# Tuning a nanobody against a Cellulomonas protein

The target is a polyketide cyclase/dehydrase/lipid transport protein from Cellulomonas.

Target sequence: MTKPAQTRASLSVGTALPVSRVADLAAKAASSVDDPAGRIRVEARSLNAVSLSVRDHIEGNELLRFDVLIDRALGRTNSRTMITTFTVKGGVSALMPPAKRKVVAFSAYETYMDWFVSGIVGEDPAALVTLVSGE

Starting nanobody, numbered sequentially rather than by an antibody scheme: QLQLVESGGGLVQAGGSLRLSCTASGSTYLMGWFRQGPGKEREFVASIVGSRGNTYYVDSVKGRFTISRDNAKNTLYLQMNSLKSEDTAVYYCAALPMYSSDRGLHWGKGTRVTVSS

The two are predicted to dock like this:
């Protein structure tokens, strides 16, 4: 089944910062997002991931779920954002071919990636960054 | 290769204002300012990120410095108000290129700001 192209949007970071600091910055970025669609909640933290959701402002229903996957290899901490659960917007968007359909609350995910990368680069200016826009 | 050219540095009295500019040779995902004071490591000052232009500041400059961007000119600005002697530093423009950013920040040569008391 073809997913919306937006689900491929991803931020990848290679950094000298330790795993624990990258996880902290990933969690901190959640609290920085102020988006009309909702707020971001940290759902879980483990050694290798921070799991997050966008929750609507009214009832707190989950609109979007994504992870920041984190590992350490070759003296470098690597992280990658990835959408894990999504809802396709209704209306005209739902009538488009699958790849062109829009993901509910996608703007909150984009804003999250901006805050996360800014946090990493602010502490490690030598960080390597790759952005895939999904478009 | 992305090139960054800063201008606007100079000597200013404490409490004064100064505006820094940085022109990039191409489109950027992230542009920002870092500074290196005498005997100190280079530190983050402010950045503007993504197409929405979200702005981020180190706490010590919030409310005093304003970062902005003119996308048509590929030009980044830093308006610095209420300057303090602790703001004395070489200020560096930094950027990540749009969609080809599997490398680290690109850097300008820096512009010197001296705040006299």
């Amino acid at each position: 089944m073809t997913k919306p192209a937006q689900t491929r949007a991803s931020l990848s970071v290679g950094t000298a910062l330790p795993v624990s600091r990258v996880a902290d910055l990933a969690a901190k970025a959640a609290s920085s997002v102020d988006d009309p669609a909702g707020r971001i909640r940290v759902e879980a933290r483990s050694l290798n991931a921070v799991s997050l959701s966008v929750r609507d402002h009214i009832e707190g229903n989950e609109l979007l779920r994504f992870d920041v996957l984190i590992d350490r290899a070759l003296g470098r901490t690597n992280s990658r954002t990835m959408i894990t659960t999504f809802t396709v917007k209704g209306g005209v968007s739902a009538l488009m071919p699958p790849a062109k359909r829009k993901v509910v609350a996608f703007s909150a995910y984009e804003t999250y990636m901006d805050w996360f990368v800014s946090g990493i680069v602010g502490e490690d200016p030598a960080a390597l960054v790759t952005l895939v826009s999904g478009e | 290769q992305l090139q960054l050219v800063e201008s606007g540095g100079g000597l200013v009295q404490a409490g004064g204002s100064l505006r820094l500019s940085c022109t990039a040779s191409g489109s950027t995902y992230l542009m920002g300012w870092f500074r290196q004071g005498p005997g100190k490591e280079r530190e983050f000052v402010a950045s503007i990120v993504g197409s929405r232009g979200n702005t981020y500041y180190v706490d010590s400059v919030k409310g005093r410095f304003t970062i902005s961007r003119d996308n048509a000119k590929n030009t980044l600005y830093l308006q610095m108000n209420s300057l303090k002697s602790e703001d004395t530093a070489v200020y560096y423009c930094a950027a990540l290129p749009m969609y080809s950013s599997d490398r680290g920040l690109h850097w300008g040569k820096g512009t010197r700001v001296t705040v006299s008391s």

All structures and binding effects here are computed predictions that would need checking by experiment.

## Candidate 1: T55A and L105N

Problem: The binder's T55, in its CDR2 loop, grazes target W115, while L105, in CDR3, rests against target V121 and P125. What would you expect from T55A with L105N?

Solution: Expect much weaker binding, so the starting design remains the template, the best design so far. No reliable pose emerges, but polar asparagine may suit that nonpolar patch poorly.

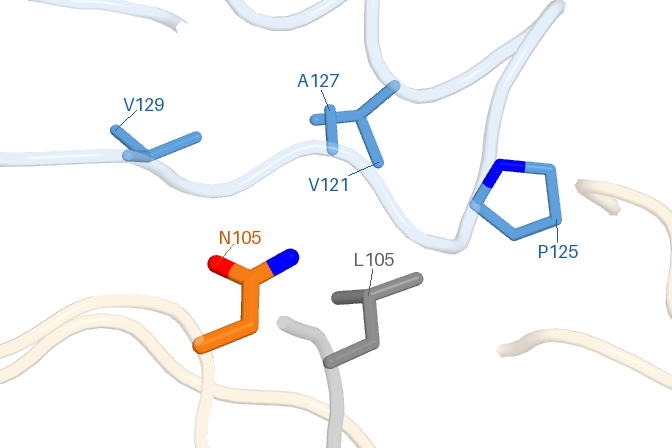
L105N beside target V121 and P125, with the old side chain gray, the new one orange and target residues blue. Dashes in these pictures mark polar contacts in a single prediction; the text counts only contacts that most of the models share.

## Candidate 2: R52L and N54H

Problem: In CDR2, R52 forms a salt bridge with target E110 and a hydrogen bond with T111, while N54 brushes target T111 and D114. In which direction do R52L and N54H push binding?

Solution: Downward, the prediction says. The pose is uncertain, though leucine cannot form a salt bridge, which may contribute.

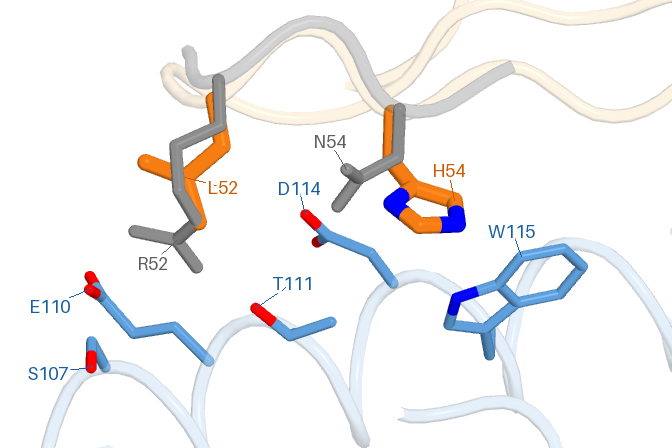
R52L and N54H near target E110, T111 and D114.

## Candidate 3: G50R and Y56V

Problem: G50 in CDR2 scarcely meets target D114, and Y56, at the loop's edge, lies against target W115 and S118. Determine whether binding rises after G50R and Y56V.

Solution: No, predicted binding falls. Without a dependable pose, we can only suspect that arginine crowds the loop or that valine is too short to replace tyrosine.

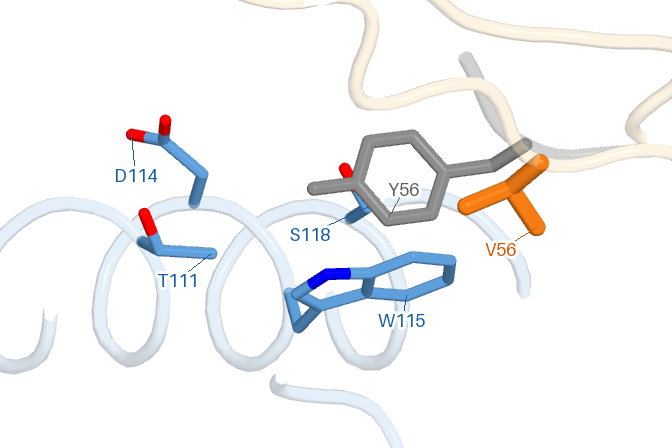
Y56V beside target W115 and S118.

## Candidate 4: S100A and D102G

Problem: In CDR3, S100 has no stable target contact, and D102 shares a backbone hydrogen bond with V129 on a target strand. Does the S100A, D102G variant hold on as well as before?

Solution: Yes, and it is predicted to hold far better, becoming the template. A100 pairs its backbone with target L131, while G102 keeps the V129 bond and adds a backbone hydrogen bond to target T130. The loop seems to fit the strand more closely, though neither mutation can take sole credit.

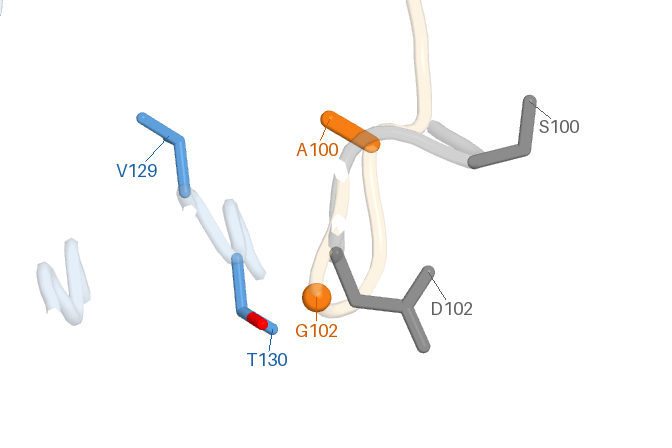
D102G and S100A alongside target V129 and T130.

## Candidate 5: T55I, A100S and G102S

Problem: Binder T55 skims target W115, while A100 bonds to target L131 and G102 to target V129 and T130. Relative to the template, would T55I, A100S and G102S raise or lower binding?

Solution: Lower it sharply, by prediction. I55 and S100 make no lasting contact, S102 keeps only the V129 bond, and binder R103 loses its backbone bond to V129. New hydrogen bonds from binder N54, S101 and G104 to target D114, T130 and A127, respectively, apparently cannot offset the altered strand pairing.

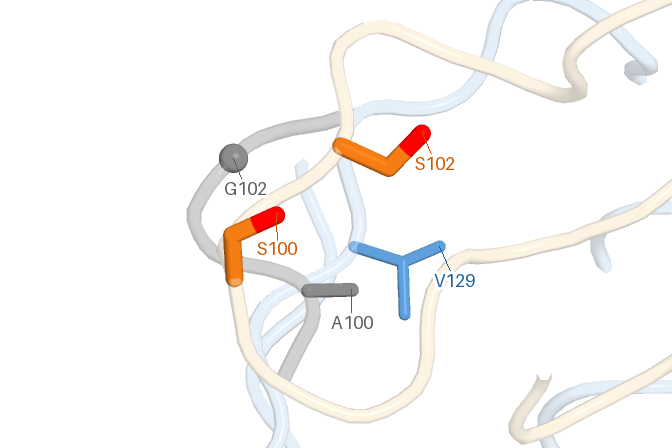
G102S and A100S near target V129, with the old binder laid onto the new pose.

## Candidate 6: V49N, R52T and T55F

Problem: In CDR2, V49 sits against target D114, R52 touches target S107 and pairs with E110, and T55 grazes target W115. What would you expect from V49N, R52T and T55F?

Solution: Expect far weaker binding. Binder N49, T52 and N54 all hydrogen-bond to D114, and F55 stays peripheral. The salt bridge, binder Y29's packing against D114 and binder A100's bond to target L131 disappear, which probably outweighs the gains.

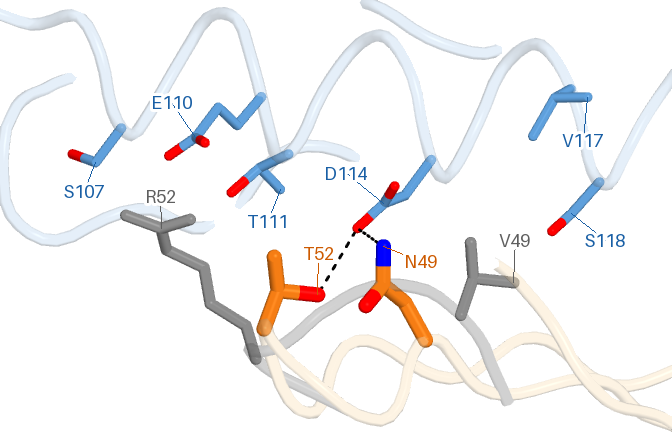
R52T and V49N near target S107, E110 and D114.

## Candidate 7: Y29V, V49Y and G50K

Problem: Y29 in CDR1 hydrogen-bonds to target D114 and nestles against D114, V117 and L131. Binder V49 also contacts D114, which G50 only brushes. In which direction do Y29V, V49Y and G50K push binding?

Solution: Steeply downward, as computed, with no trustworthy pose. Valine lacks tyrosine's reach and hydroxyl, and the larger residues at 49 and 50 may crowd the target helix.

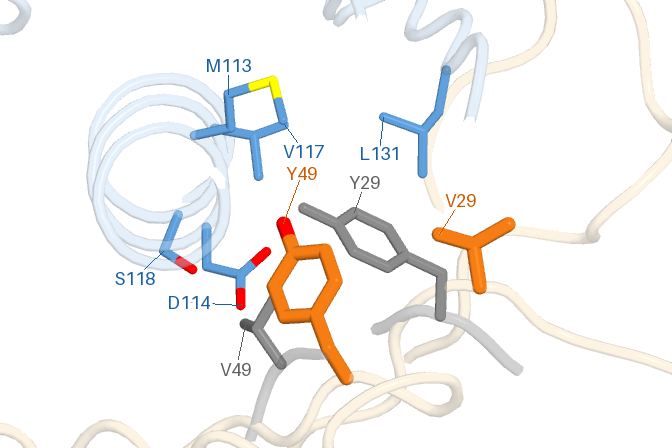
V49Y and Y29V around target D114, V117 and L131.

## Candidate 8: G102D and R103G

Problem: Binder G102 and R103 both pair with the backbone of target V129, and G102 also bonds to target T130. Determine whether binding rises after G102D and R103G.

Solution: No, it is predicted to fall. G103 preserves its backbone bond, but D102 has no steady contact. A negative charge may be awkward here, although the mutation at 103 could also contribute.

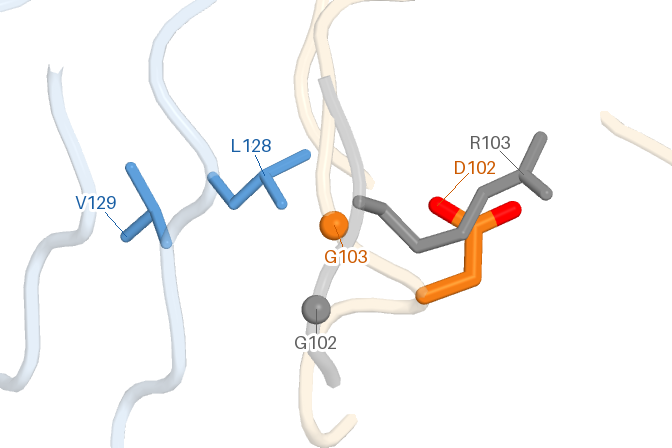
G102D and R103G near target L128 and V129, with the old binder laid onto the new pose.

## Candidate 9: L96G and A100S

Problem: In CDR3, L96 leans on target V129, and A100 pairs with the backbone of target L131. Does the L96G, A100S variant hold on as well as the template?

Solution: No, its modelled grip is much weaker, and its pose is unresolved. Glycine removes a hydrophobic side chain, and serine at 100 may again disfavor the L131 pairing.

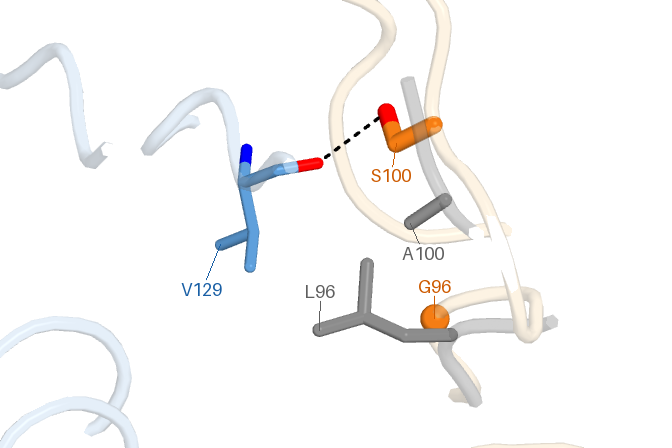
A100S and L96G beside target V129.

## Candidate 10: R52G and S101E

Problem: Binder R52 contacts target S107 and forms the E110 salt bridge, while S101 in CDR3 skims target V129 and T130. Would R52G and S101E be expected to raise or lower binding?

Solution: Lower it, most likely, according to the prediction. G52 makes no stable contact and E101 remains marginal, so losing arginine's interactions is a plausible cause.

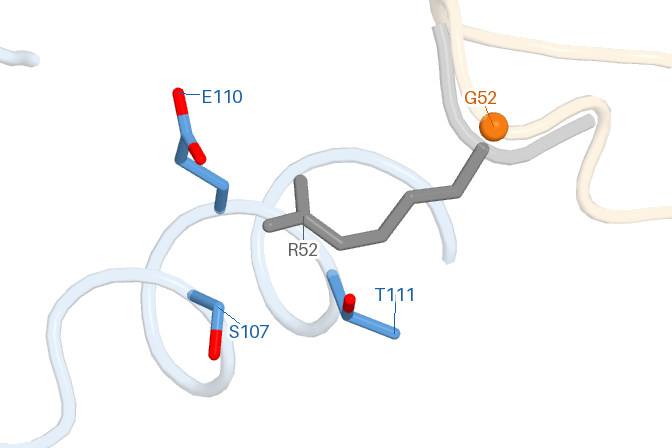
R52G near target S107, E110 and T111.

## Candidate 11: Y56K and L105I

Problem: Binder Y56 lies against target W115 and S118, and binder L105 against target P125. What would you expect from Y56K with L105I?

Solution: Expect roughly unchanged binding, and the template stays. K56 meets the same partners, while I105 contacts target V121 and P125. Lysine's long hydrocarbon stem may stand in for the ring, and isoleucine preserves nonpolar character.

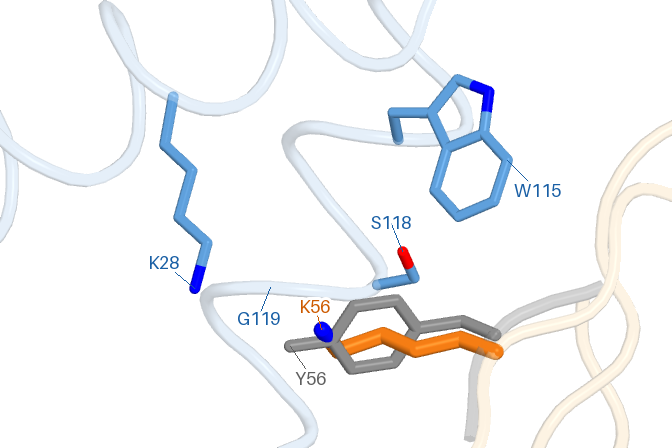
Y56K near target K28, W115 and S118.

## Candidate 12: M98R and R103Q

Problem: In CDR3, M98 lightly touches target L131, and R103 shares a backbone bond with target V129. In which direction do M98R and R103Q push binding?

Solution: Upward, by prediction, and this candidate becomes the template. R98 still only grazes L131 and Q103 keeps the backbone bond, so these contacts do not explain the gain.

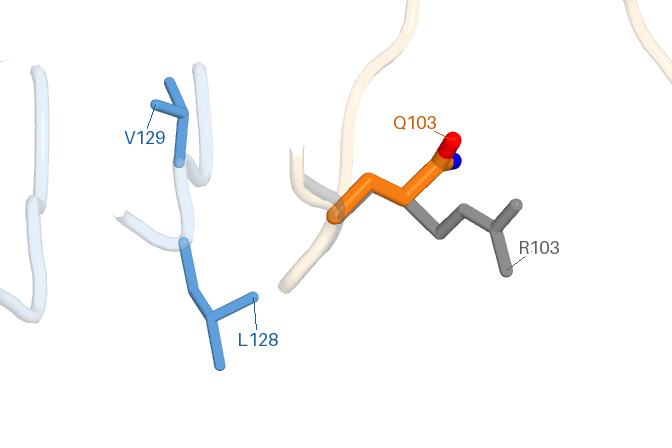
R103Q beside target L128 and V129.

## Candidate 13: R52T and G102S

Problem: In this template, binder R52 only brushes target S107 and T111, while G102 bonds to target V129 and T130. Determine whether binding rises after R52T and G102S.

Solution: No, computed binding falls a long way. T52 skims target D114, and S102 keeps the T130 bond but loses the V129 pairing. Disturbed strand pairing is a reasonable suspect, though the two mutations cannot be separated.

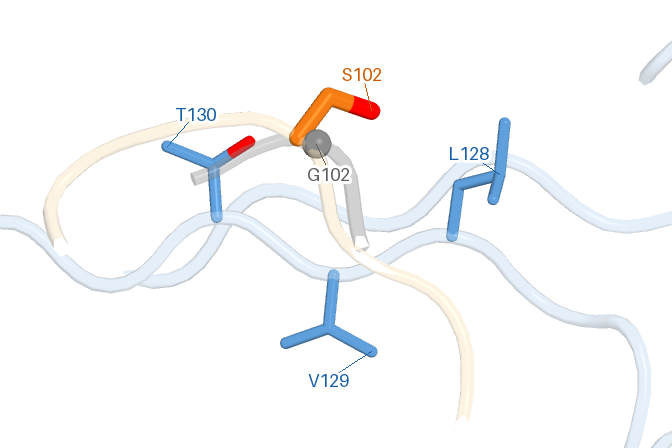
G102S alongside target L128, V129 and T130.

## Candidate 14: V49H, T55Y and Q103I

Problem: Binder V49 rests on target D114, T55 grazes target W115, and Q103 pairs with target V129. Does the V49H, T55Y, Q103I variant hold on as well as before?

Solution: No, it is predicted to hold less well. H49 keeps the packing and adds hydrogen bonds to target S118 and the D114 backbone, while Y55 and I103 retain their predecessors' contacts. Nothing in those contacts accounts for the decline.

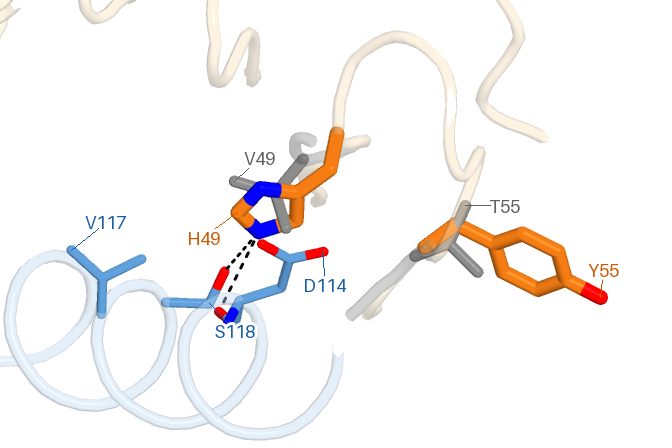
V49H and T55Y near target D114, V117 and S118.

## Candidate 15: S101N, G102F and G104R

Problem: In CDR3, S101 skims target V129 and T130, G102 hydrogen-bonds to both, and G104 scarcely reaches target A127 and L128. Relative to the template, would S101N, G102F and G104R raise or lower binding?

Solution: They are expected to raise it, and all are kept. F102 retains the backbone bonds and lies against target L128. R104 contacts target A126 and L128 and hydrogen-bonds to the A126 backbone, while N101 stays peripheral. Binder R52 also regains its packing with target S107 and its E110 salt bridge. Covering L128 while preserving the strand pairing probably helps.

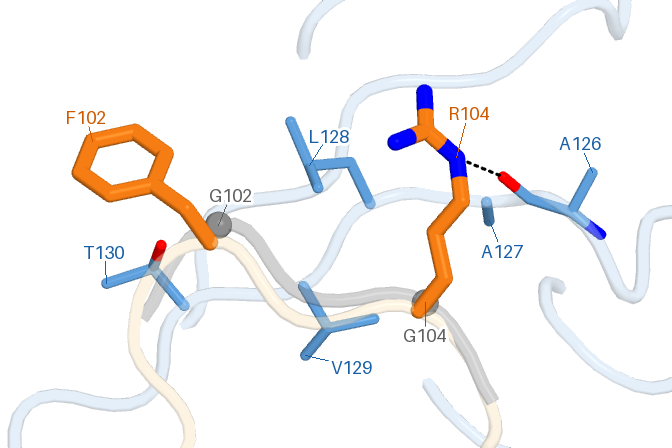
G102F and G104R along target A126, L128, V129 and T130.

## The resulting design

Candidate 15 is the best overall, with far better predicted binding than the start. It carries M98R, S100A, S101N, D102F, R103Q and G104R.

Final sequence: QLQLVESGGGLVQAGGSLRLSCTASGSTYLMGWFRQGPGKEREFVASIVGSRGNTYYVDSVKGRFTISRDNAKNTLYLQMNSLKSEDTAVYYCAALPRYANFQRLHWGKGTRVTVSS

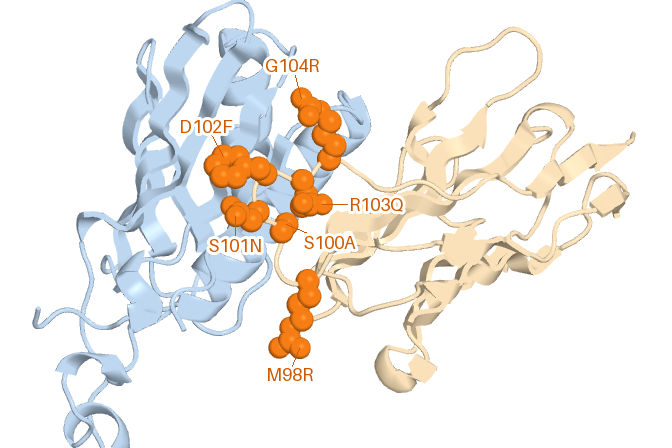
The final complex, with the target pale blue, the binder pale orange and side chains that differ from the start as orange spheres.

## What this target wants from a binder

The predictions favor a CDR3 that runs along the target strand, with binder positions 100, 102 and 103 making backbone hydrogen bonds to target V129, T130 and L131. The better designs have alanine rather than serine at 100, and glycine or phenylalanine rather than aspartate or serine at 102. The best also has glutamine at 103 and covers target L128 with F102 and R104.

Around this pairing, the favored designs keep hydrophobic side chains: binder L96 on target V129, binder F34, L105 and W107 on target P125, and binder F44 on target G122. Along the target helix, they keep tyrosine at 29 and valine at 49 against target D114, arginine at 52 within reach of target E110, and a long side chain at 56 over target W115 and S118.

The predictions disfavor removing those nonpolar contacts, replacing R52, or trading strand pairing for extra hydrogen bonds around target D114. Because every candidate combines mutations, each single-position preference remains an inference.